The target is the bacterial outer membrane lipoprotein carrier protein LolA.

Target sequence: MSLSTRVFAALLWLGLAGPALASGADNPVAVDLQQVQQRIAQVAVLKGNFSQRKQVSGFSQALRSQGHFLLARDKGVIWTTTEPFASEMVVTPDQIFTRRADGSRQLEVYARQQPALRSINDLVFALVAGDVSQLSSRFEVQARLGQGNAWELRLTPRAARLKQVFRSIALSGDRHVRSVLLEEAGGDSTAIEFSDMDDSQQALDADEAARFE

Starting nanobody, numbered sequentially rather than by an antibody scheme: QVQLQESGGGLVQPGGSLRLSCAASGRTFSDYGMGWFRQAPGKGREFVASISWSGSITDYTDSVKGRFTISRDNAKNTMYLQMNNLKPEDTATYYCARGGETWSRGLEEDYLHWGQGTQVTVSS

This is the structural model for those sequences.
């Protein structure tokens, strides 16, 4: 056995021992995030109610809204605000548009001009699809697991352009997302609570599917 | 300005129970993690329990696990510490604290606002 073979074998031995000891505290972020993914139900259709509070920096009163949502894994999400004013925002893979109370539609340049809103919708859509690996490519992720099926995520954007818009996103949930807190770079915050969620439906009916168009 | 006020302390015999409350004033209680700390005479302030902003995630120091339960009611801006099977070693002034983020570790420096404390005394 040559001298170079002996040196190579010794380096492999030291390398194996060293990483093995270091990996005894294995990548807890990747393990925790995968466990969060396992707790989130993969559903075709999810319906529920939302309540939103936006706290604008420098103002004493929050802006409040509420309504309901329809989420379909293969179509996107519809946010129907009922208070204070009726409106509807439709997010699909290709576009975002608003439908007003009078039925008028405004096709949306909004996605390019509203990256925080798009990022929240993409995040909710990814969680419903059960693909939490997309989160770690775009965000630094802190994940914590609670009793039963409970989990929490704290997401900090990696890219500079996202950091210009928001500082962090916190989420909590169980088989579904229950609460979201968005902290904007300018000091505003948005909190959303979800309730009365129903995941029993396997597919949209024709009337529901038409609403995404 | 955030103000925190503890209540529910008192004198109790070993094995007894107490429920501490922490009422918070000000806006955005539900945006922040909360915690309970305690300080026995002649000792530093030590971590007891923490709860995340949503209430879904809790942590406890080892000596209270299984005996103490932290909870919160965000509609009432109130956090609680249910203390069961109290021991003389639990005698301390108990403080509630609010962190600067949606959750905080069990480190005192992560908490930005503090109550004045409530006394818990466990003796026969």
């Amino acid at each position: 056995m040559s001298l170079s073979t002996r040196v190579f074998a010794a380096l492999l031995w030291l390398g194996l021992a060293g990483p093995a000891l270091a990996s005894g505290a294995d990548n807890p972020v990747a393990v925790d995030l995968q466990q969060v993914q396992q707790r989130i139900a993969q559903v075709a259709v999810l319906k529920g109610n939302f309540s939103q509070r936006k706290q604008v920096s420098g103002f004493s009163q929050a802006l409040r809204s509420q309504g309901h949502f329809l989420l379909a894994r293969d179509k996107g999400v519809i946010w129907t605000t009922t208070e204070p004013f009726a409106s509807e925002m439709v997010v699909t893979p290709d576009q975002i548009f608003t439908r007003r109370a009078d039925g008028s539609r405004q096709l949306e340049v909004y996605a390019r001009q509203q990256p925080a809103l798009r990022s929240i919708n993409d995040l909710v859509f990814a969680l419903v699809a059960g693909d939490v690996s997309q989160l770690s490519s775009r965000f630094e992720v802190q994940a914590r697991l609670g009793q039963g099926n409970a989990w929490e995520l704290r997401l900090t954007p990696r890219a500079a352009r996202l950091k210009q818009v928001f500082r962090s996103i916190a989420l909590s949930g169980d088989r579904h997302v229950r609460s979201v807190l968005l902290e904007e770079a300018g000091g505003d915050s948005t909190a959303i609570e979800f309730s009365d969620m129903d995941d029993s439906q396997q597919a949209l009916d024709a009337d529901e599917a038409a609403r995404f168009e | 300005q955030v103000q925190l006020q503890e209540s529910g302390g008192g004198l109790v015999q070993p094995g007894g129970s107490l429920r501490l409350s922490c009422a918070a004033s000000g806006r955005t209680f539900s945006d922040y993690g909360m915690g309970w700390f305690r300080q026995a005479p002649g000792k530093g302030r030590e971590f007891v329990a923490s709860i995340s902003w949503s209430g879904s995630i809790t942590d406890y120091t080892d000596s209270v696990k299984g005996r103490f339960t932290i909870s919160r009611d965000n509609a009432k801006n109130t956090m609680y510490l249910q203390m069961n099977n109290l021991k003389p070693e639990d005698t301390a002034t108990y403080y509630c604290a609010r962190g600067g983020e949606t959750w905080s570790r069990g480190l005192e420096e992560d908490y930005l606002h503090w109550g004045q404390g409530t006394q818990v005394t466990v003796s026969s």

Nothing here comes from a binding experiment; every structure and every effect is a prediction.

The first mutant is S56R, in the binder's CDR2, where Ser56 only grazes target Gly146, Ala150, Glu152 and Ser172. Predicted binding is stronger. Arg56 hydrogen-bonds to target Ser172 and Ser179 and lies against Gly173 and Arg178, while binder Trp103 gains a contact with target Leu153. Arginine's length and hydrogen-bond donors probably let it reach strand residues that serine cannot. This mutant becomes the incumbent, the best design so far and the basis for further edits.

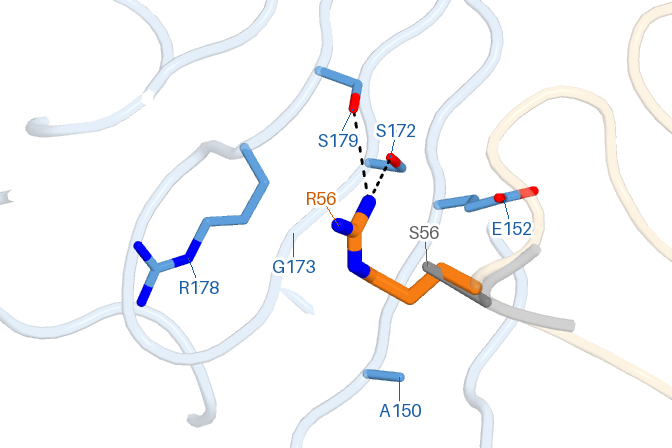
S56R near target Ser172, Gly173, Arg178 and Ser179, with the old side chain in gray, the new one in orange and target residues in blue. Each close-up shows one of several predicted models, with close polar atoms joined by dashes; the discussion ignores those that don't recur across predictions.

W53S+W103K replaces two binder tryptophans. Trp53 in CDR2 covers target Ala170, Leu171, Ser179, Val180 and Leu181, and Trp103 in CDR3 rests on Gln142, Arg144, Glu152, Leu153 and Arg154. The pair is predicted to be very harmful. The mutant cannot be placed reliably on the target, so its contacts are unknown. Losing broad rings that cover the strand surface is a likely cause, though the two edits cannot be judged separately.

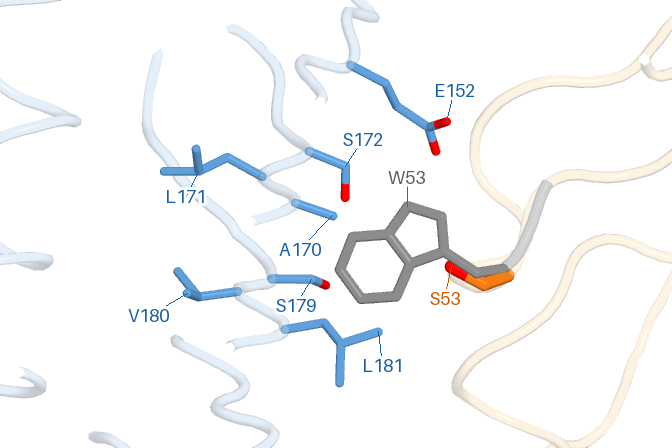
W53S laid onto the incumbent's pose, near target Ala170, Leu171, Ser179, Val180 and Leu181.

E101F+W103F puts two phenylalanines into CDR3. Binder Glu101 forms a salt bridge with target Arg154, which Trp103 also touches. Predicted affinity is far lower, and no dependable binding mode emerges. Phenylalanine cannot pair with a charge and offers a smaller ring than tryptophan, so either edit could be responsible.

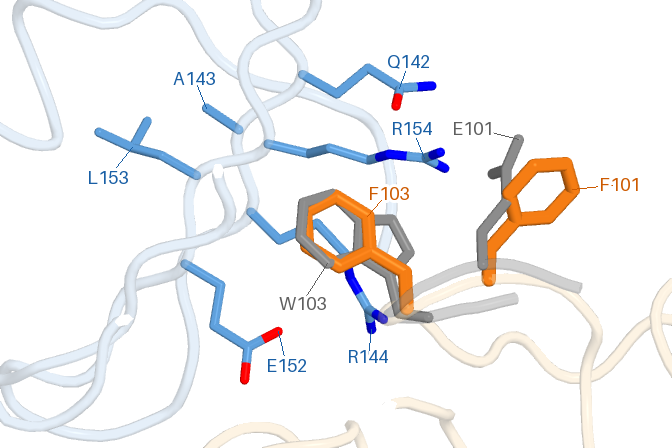
E101F+W103F with target Gln142, Arg144, Glu152, Leu153 and Arg154.

R56G removes the binder side chain that hydrogen-bonds to target Ser172 and Ser179. The edit is computed to be highly unfavorable, leaving the binder's placement uncertain. Glycine supplies none of arginine's side-chain contacts and may also loosen CDR2.

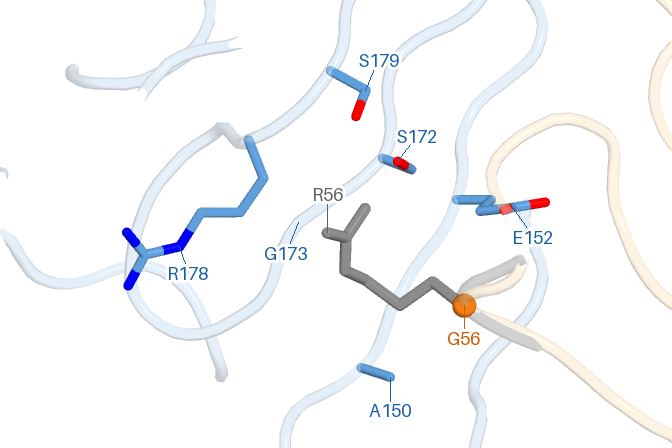
R56G laid onto the incumbent's pose, near target Ser172, Gly173, Arg178 and Ser179.

In D59E+T102Q, the edits fall on CDR2's Asp59, which has no persistent target contact, and CDR3's Thr102, which hydrogen-bonds to target Arg154. The pair is predicted to be harmless but no real improvement, and the incumbent stays. Glu59 forms a salt bridge with target Arg144. Gln102 keeps the bond to Arg154, adds one to Glu183, and touches Ala170 and Leu181. The added contacts do not explain the level outcome; perhaps the cost of ordering longer side chains offsets them.

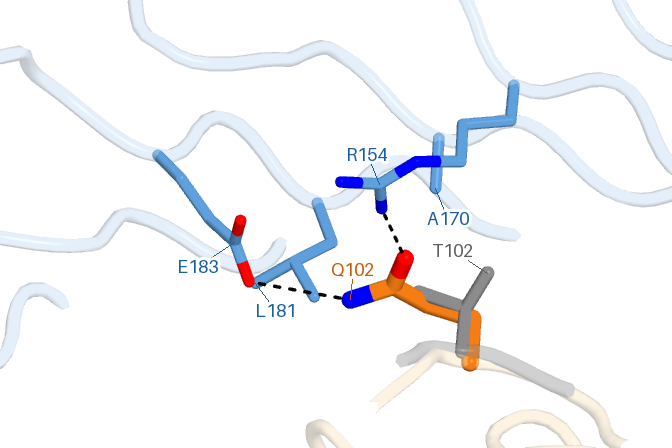
T102Q with target Arg154, Ala170, Leu181 and Glu183.

E101G takes away the binder glutamate that lies against target Arg154 and pairs with its charge. Predicted binding is much weaker, with no trustworthy pose. As a single edit, it shows that the position matters, probably through the salt bridge, although glycine's flexibility in CDR3 may contribute.

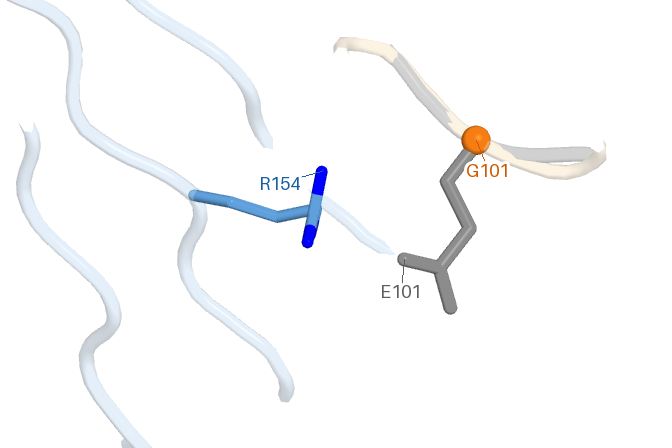
E101G laid onto the incumbent's pose, beside target Arg154.

S54E alters a CDR2 serine that hydrogen-bonds to target Glu152 and Ser172. This edit is predicted to be severely harmful, and the modelled complex is too uncertain to interpret. Glutamate is presumably too large for the serine's place, and it would also bring a negative charge close to target Glu152.

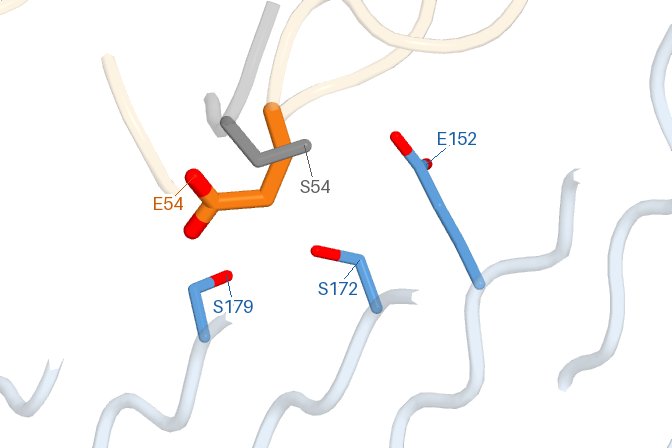
S54E with target Glu152, Ser172 and Ser179.

R105V+G106L changes two CDR3 residues, neither of which touches the target consistently. Predicted affinity is much lower. Val105 just brushes target Arg144, and Leu106 makes no lasting contact. Elsewhere, binder Trp103 gains a contact with target Ala143, but Glu101 loses its salt bridge to Arg154. The edits may reshape the loop, which suggests that residues without target contacts can help position those that have them.

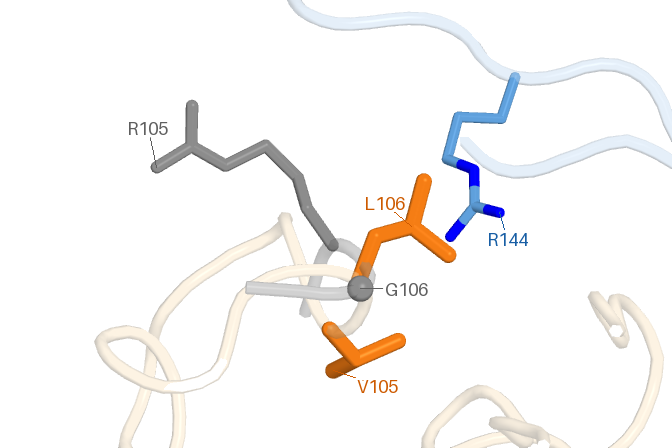
R105V+G106L near target Arg144, with the old binder laid onto the new pose.

R56G+E101F replaces both the binder arginine bonded to target Ser172 and Ser179 and the glutamate paired with target Arg154. The combination is computed to be strongly unfavorable, and no pose can be assigned with confidence. R56G alone has a similar result, so this mutant says little about phenylalanine at position 101.

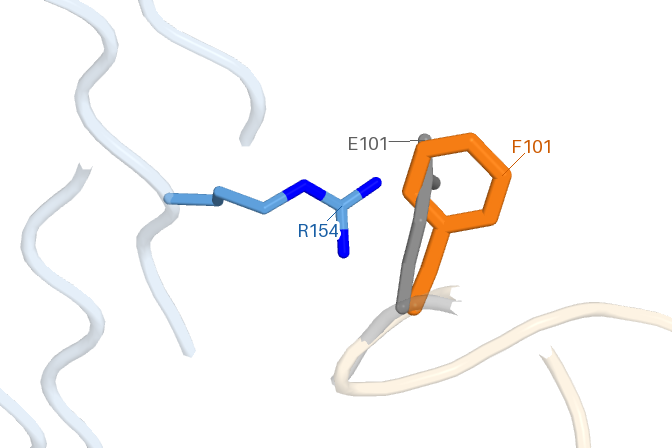
E101F laid onto the incumbent's pose, beside target Arg154.

S30Y+D31S edits CDR1. Binder Ser30 hydrogen-bonds to target Arg53, while Asp31 forms a salt bridge with Arg53, touches Leu181 and sits near the like charge of Glu183. The pair is predicted to be helpful. Tyr30 lays its ring against target Leu181 and Ala191 and hydrogen-bonds to Glu193, and Ser31 hydrogen-bonds to Glu183. New nonpolar contact and relief of charge repulsion plausibly outweigh the lost bonds to Arg53, though neither edit can be credited alone. The incumbent now carries S30Y+D31S+S56R.

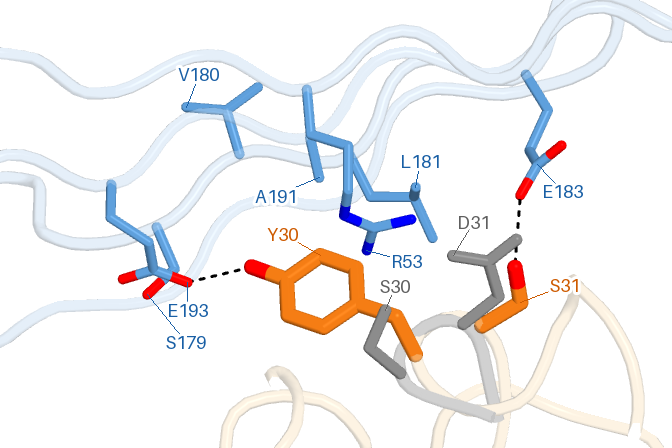
S30Y+D31S with target Arg53, Leu181, Glu183, Ala191 and Glu193.

S54H again replaces the binder serine bonded to target Glu152 and Ser172. Predicted binding is far weaker. His54 instead contacts and hydrogen-bonds to target Ser179 and Glu193, abandoning the serine's partners. Taken with S54E, this suggests that the site needs a small hydrogen-bonding group and that charge is not the whole explanation.

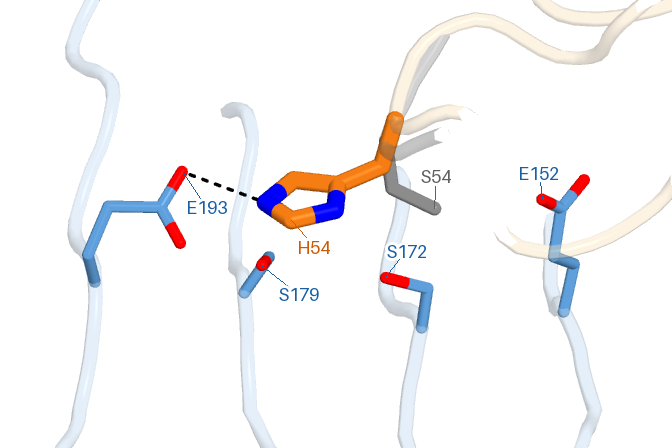
S54H with target Glu152, Ser172, Ser179 and Glu193.

R56G is now made in the new incumbent, where binder Arg56 still engages target Ser172, Gly173, Arg178 and Ser179. Predicted affinity is lower. Gly56 makes only glancing contact with target Ala150 and Glu152, and binder Trp53 loses its contact with Ser172. The penalty is milder than before and a pose survives, perhaps because the edited CDR1 helps hold the binder in place.

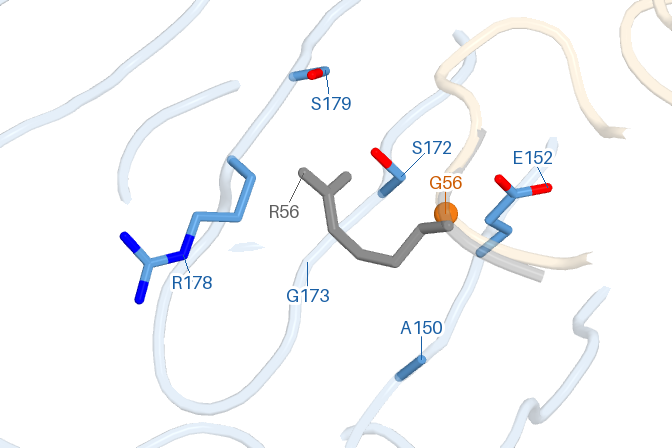
R56G with target Ala150, Glu152, Ser172 and Ser179.

Y30K+E101Q replaces the CDR1 tyrosine that meets target Leu181, Ala191 and Glu193, and neutralizes the CDR3 partner of target Arg154. The mutant is computed to be unfavorable. Lys30 retains only the contact with Ala191. Gln101 still touches and hydrogen-bonds to Arg154 but cannot form a salt bridge. Each edit seems to keep only part of the original interaction, and their shares of the loss are unknown.

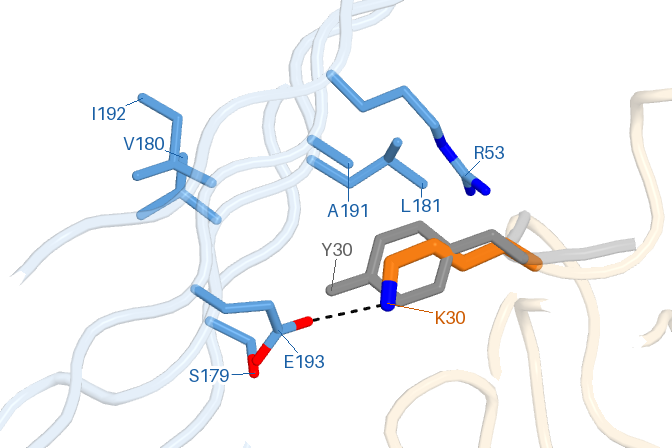
Y30K with target Leu181, Ala191 and Glu193.

R56Y puts an aromatic ring in place of the binder arginine that bonds to target Ser172 and Ser179. Predicted binding is weaker. Tyr56 rests against target Gly173, Asp174 and Arg178 but makes neither hydrogen bond. Bulk alone therefore seems insufficient, and arginine's advantage probably lies in its polar tip.

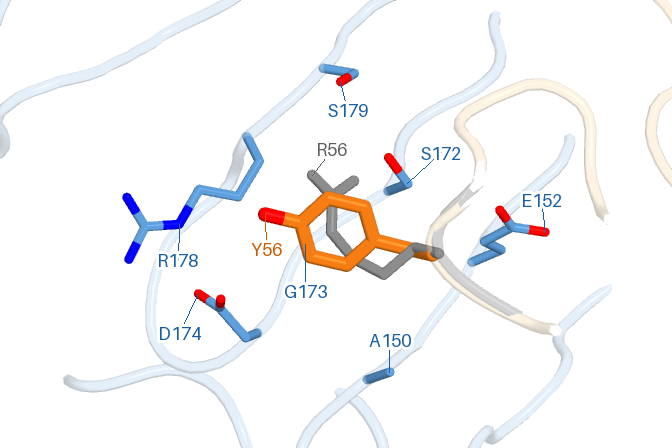
R56Y with target Ser172, Gly173, Asp174, Arg178 and Ser179.

I57K changes a CDR2 isoleucine that nestles against target Arg144, Leu145, Gly146, Trp151 and Glu152. The edit is predicted to be very harmful, and the binder finds no convincing position. Lysine lacks the compact, branched, nonpolar shape that appears to suit this patch, and its charge may be repelled by target Arg144.

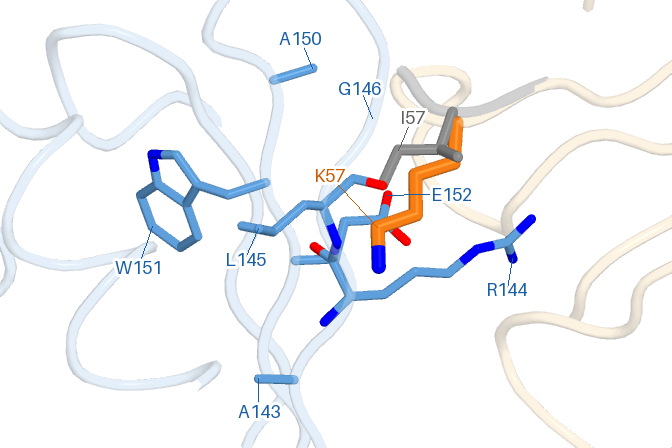
I57K laid onto the incumbent's pose, near target Arg144, Leu145, Gly146, Trp151 and Glu152.

Y30L+W53Y edits two binder aromatics that share target Leu181. Tyr30 also meets Ala191 and Glu193, while Trp53 spans Ala170 to Ser172 and Ser179 to Leu181. Predicted affinity is far lower. Leu30 only skims target Arg53 and Leu181. Tyr53 touches Glu152, Ala170 and Leu181 and hydrogen-bonds to the Leu171 backbone, but leaves Ser179 and Val180. Binder Arg56 gains contact with target Ser172 but loses its bond to Ser179, and binder Arg27 and Trp103 lose contact with target Gln55 and Leu153, respectively. The smaller side chains together appear to unsettle all three loops.

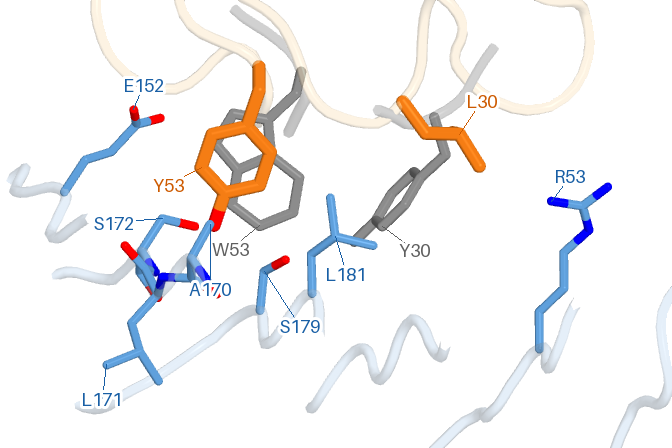
Y30L+W53Y with target Arg53, Glu152, Ala170, Leu171 and Leu181.

R56W+I57T changes neighbors in CDR2: the arginine bonded to target Ser172 and Ser179, and the isoleucine seated among Arg144, Leu145, Gly146, Trp151 and Glu152. The pair is computed to be highly unfavorable. Trp56 lies along target Ser172, Gly173, Asp174 and Arg178 without arginine's hydrogen bonds. Thr57 hydrogen-bonds to Arg144 and keeps most of the old contacts, but not Leu145. Binder Ser52 and Trp53 gain interactions with target Glu152, yet Trp53 loses Leu171, and Tyr30 loses Leu181 and Glu193. A shift of the whole interface is a plausible cause, and it cannot be assigned to either edit.

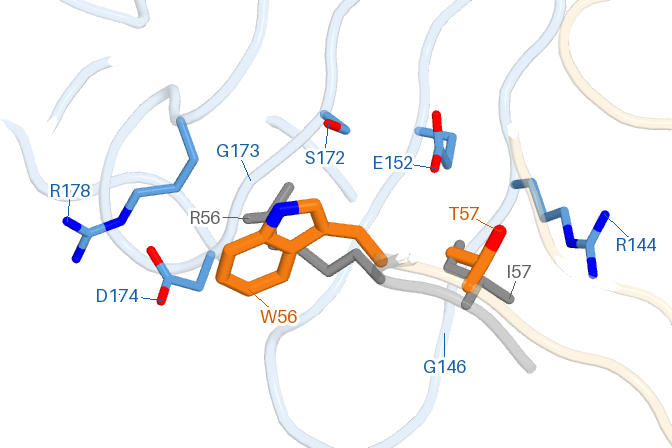
R56W+I57T with target Arg144, Glu152, Ser172, Gly173, Asp174 and Arg178.

The best design overall is S30Y+D31S+S56R. Its predicted binding is much stronger than that of the starting nanobody, and its interface is modelled with confidence.

Final sequence: QVQLQESGGGLVQPGGSLRLSCAASGRTFYSYGMGWFRQAPGKGREFVASISWSGRITDYTDSVKGRFTISRDNAKNTMYLQMNNLKPEDTATYYCARGGETWSRGLEEDYLHWGQGTQVTVSS

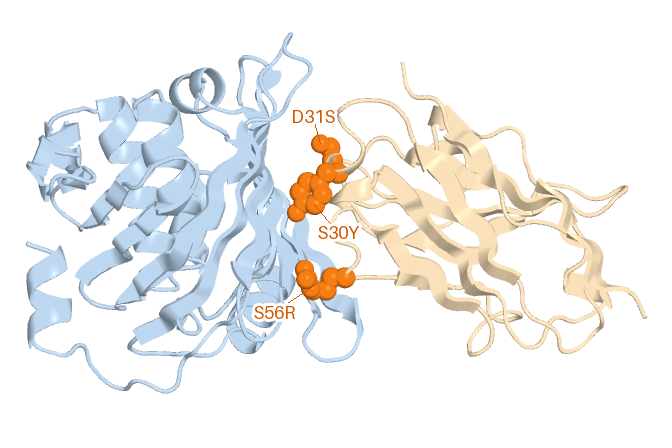
The whole final complex, with the target in pale blue, the binder in pale orange and the side chains that differ from the start as orange spheres.

On this largely β-strand surface of LolA, the predictions favor a binder that combines broad nonpolar contacts with well-placed polar groups. Single edits give the clearest support to four binder positions: a small serine at 54 for target Glu152 and Ser172, arginine at 56 to reach Ser172 and Ser179, nonpolar isoleucine at 57 against Leu145 and Trp151, and glutamate at 101 opposite Arg154. Paired edits also favor tryptophans at 53 and 103, over the target's Ala170 and Leu181 patch and its Arg144 and Arg154 patch, respectively. In CDR1, they favor tyrosine at 30 for target Leu181 and Glu193, together with neutral serine at 31 beside Glu183.

The predictions argue against enlarging binder position 54, putting glycine or an aromatic ring at 56, placing lysine at 57, or removing the side chain at 101. They also discourage shrinking the interface aromatics or swapping Arg105 and Gly106 together for hydrophobic residues. Extra contacts, such as those made by longer side chains at 59 and 102, do not by themselves raise predicted affinity.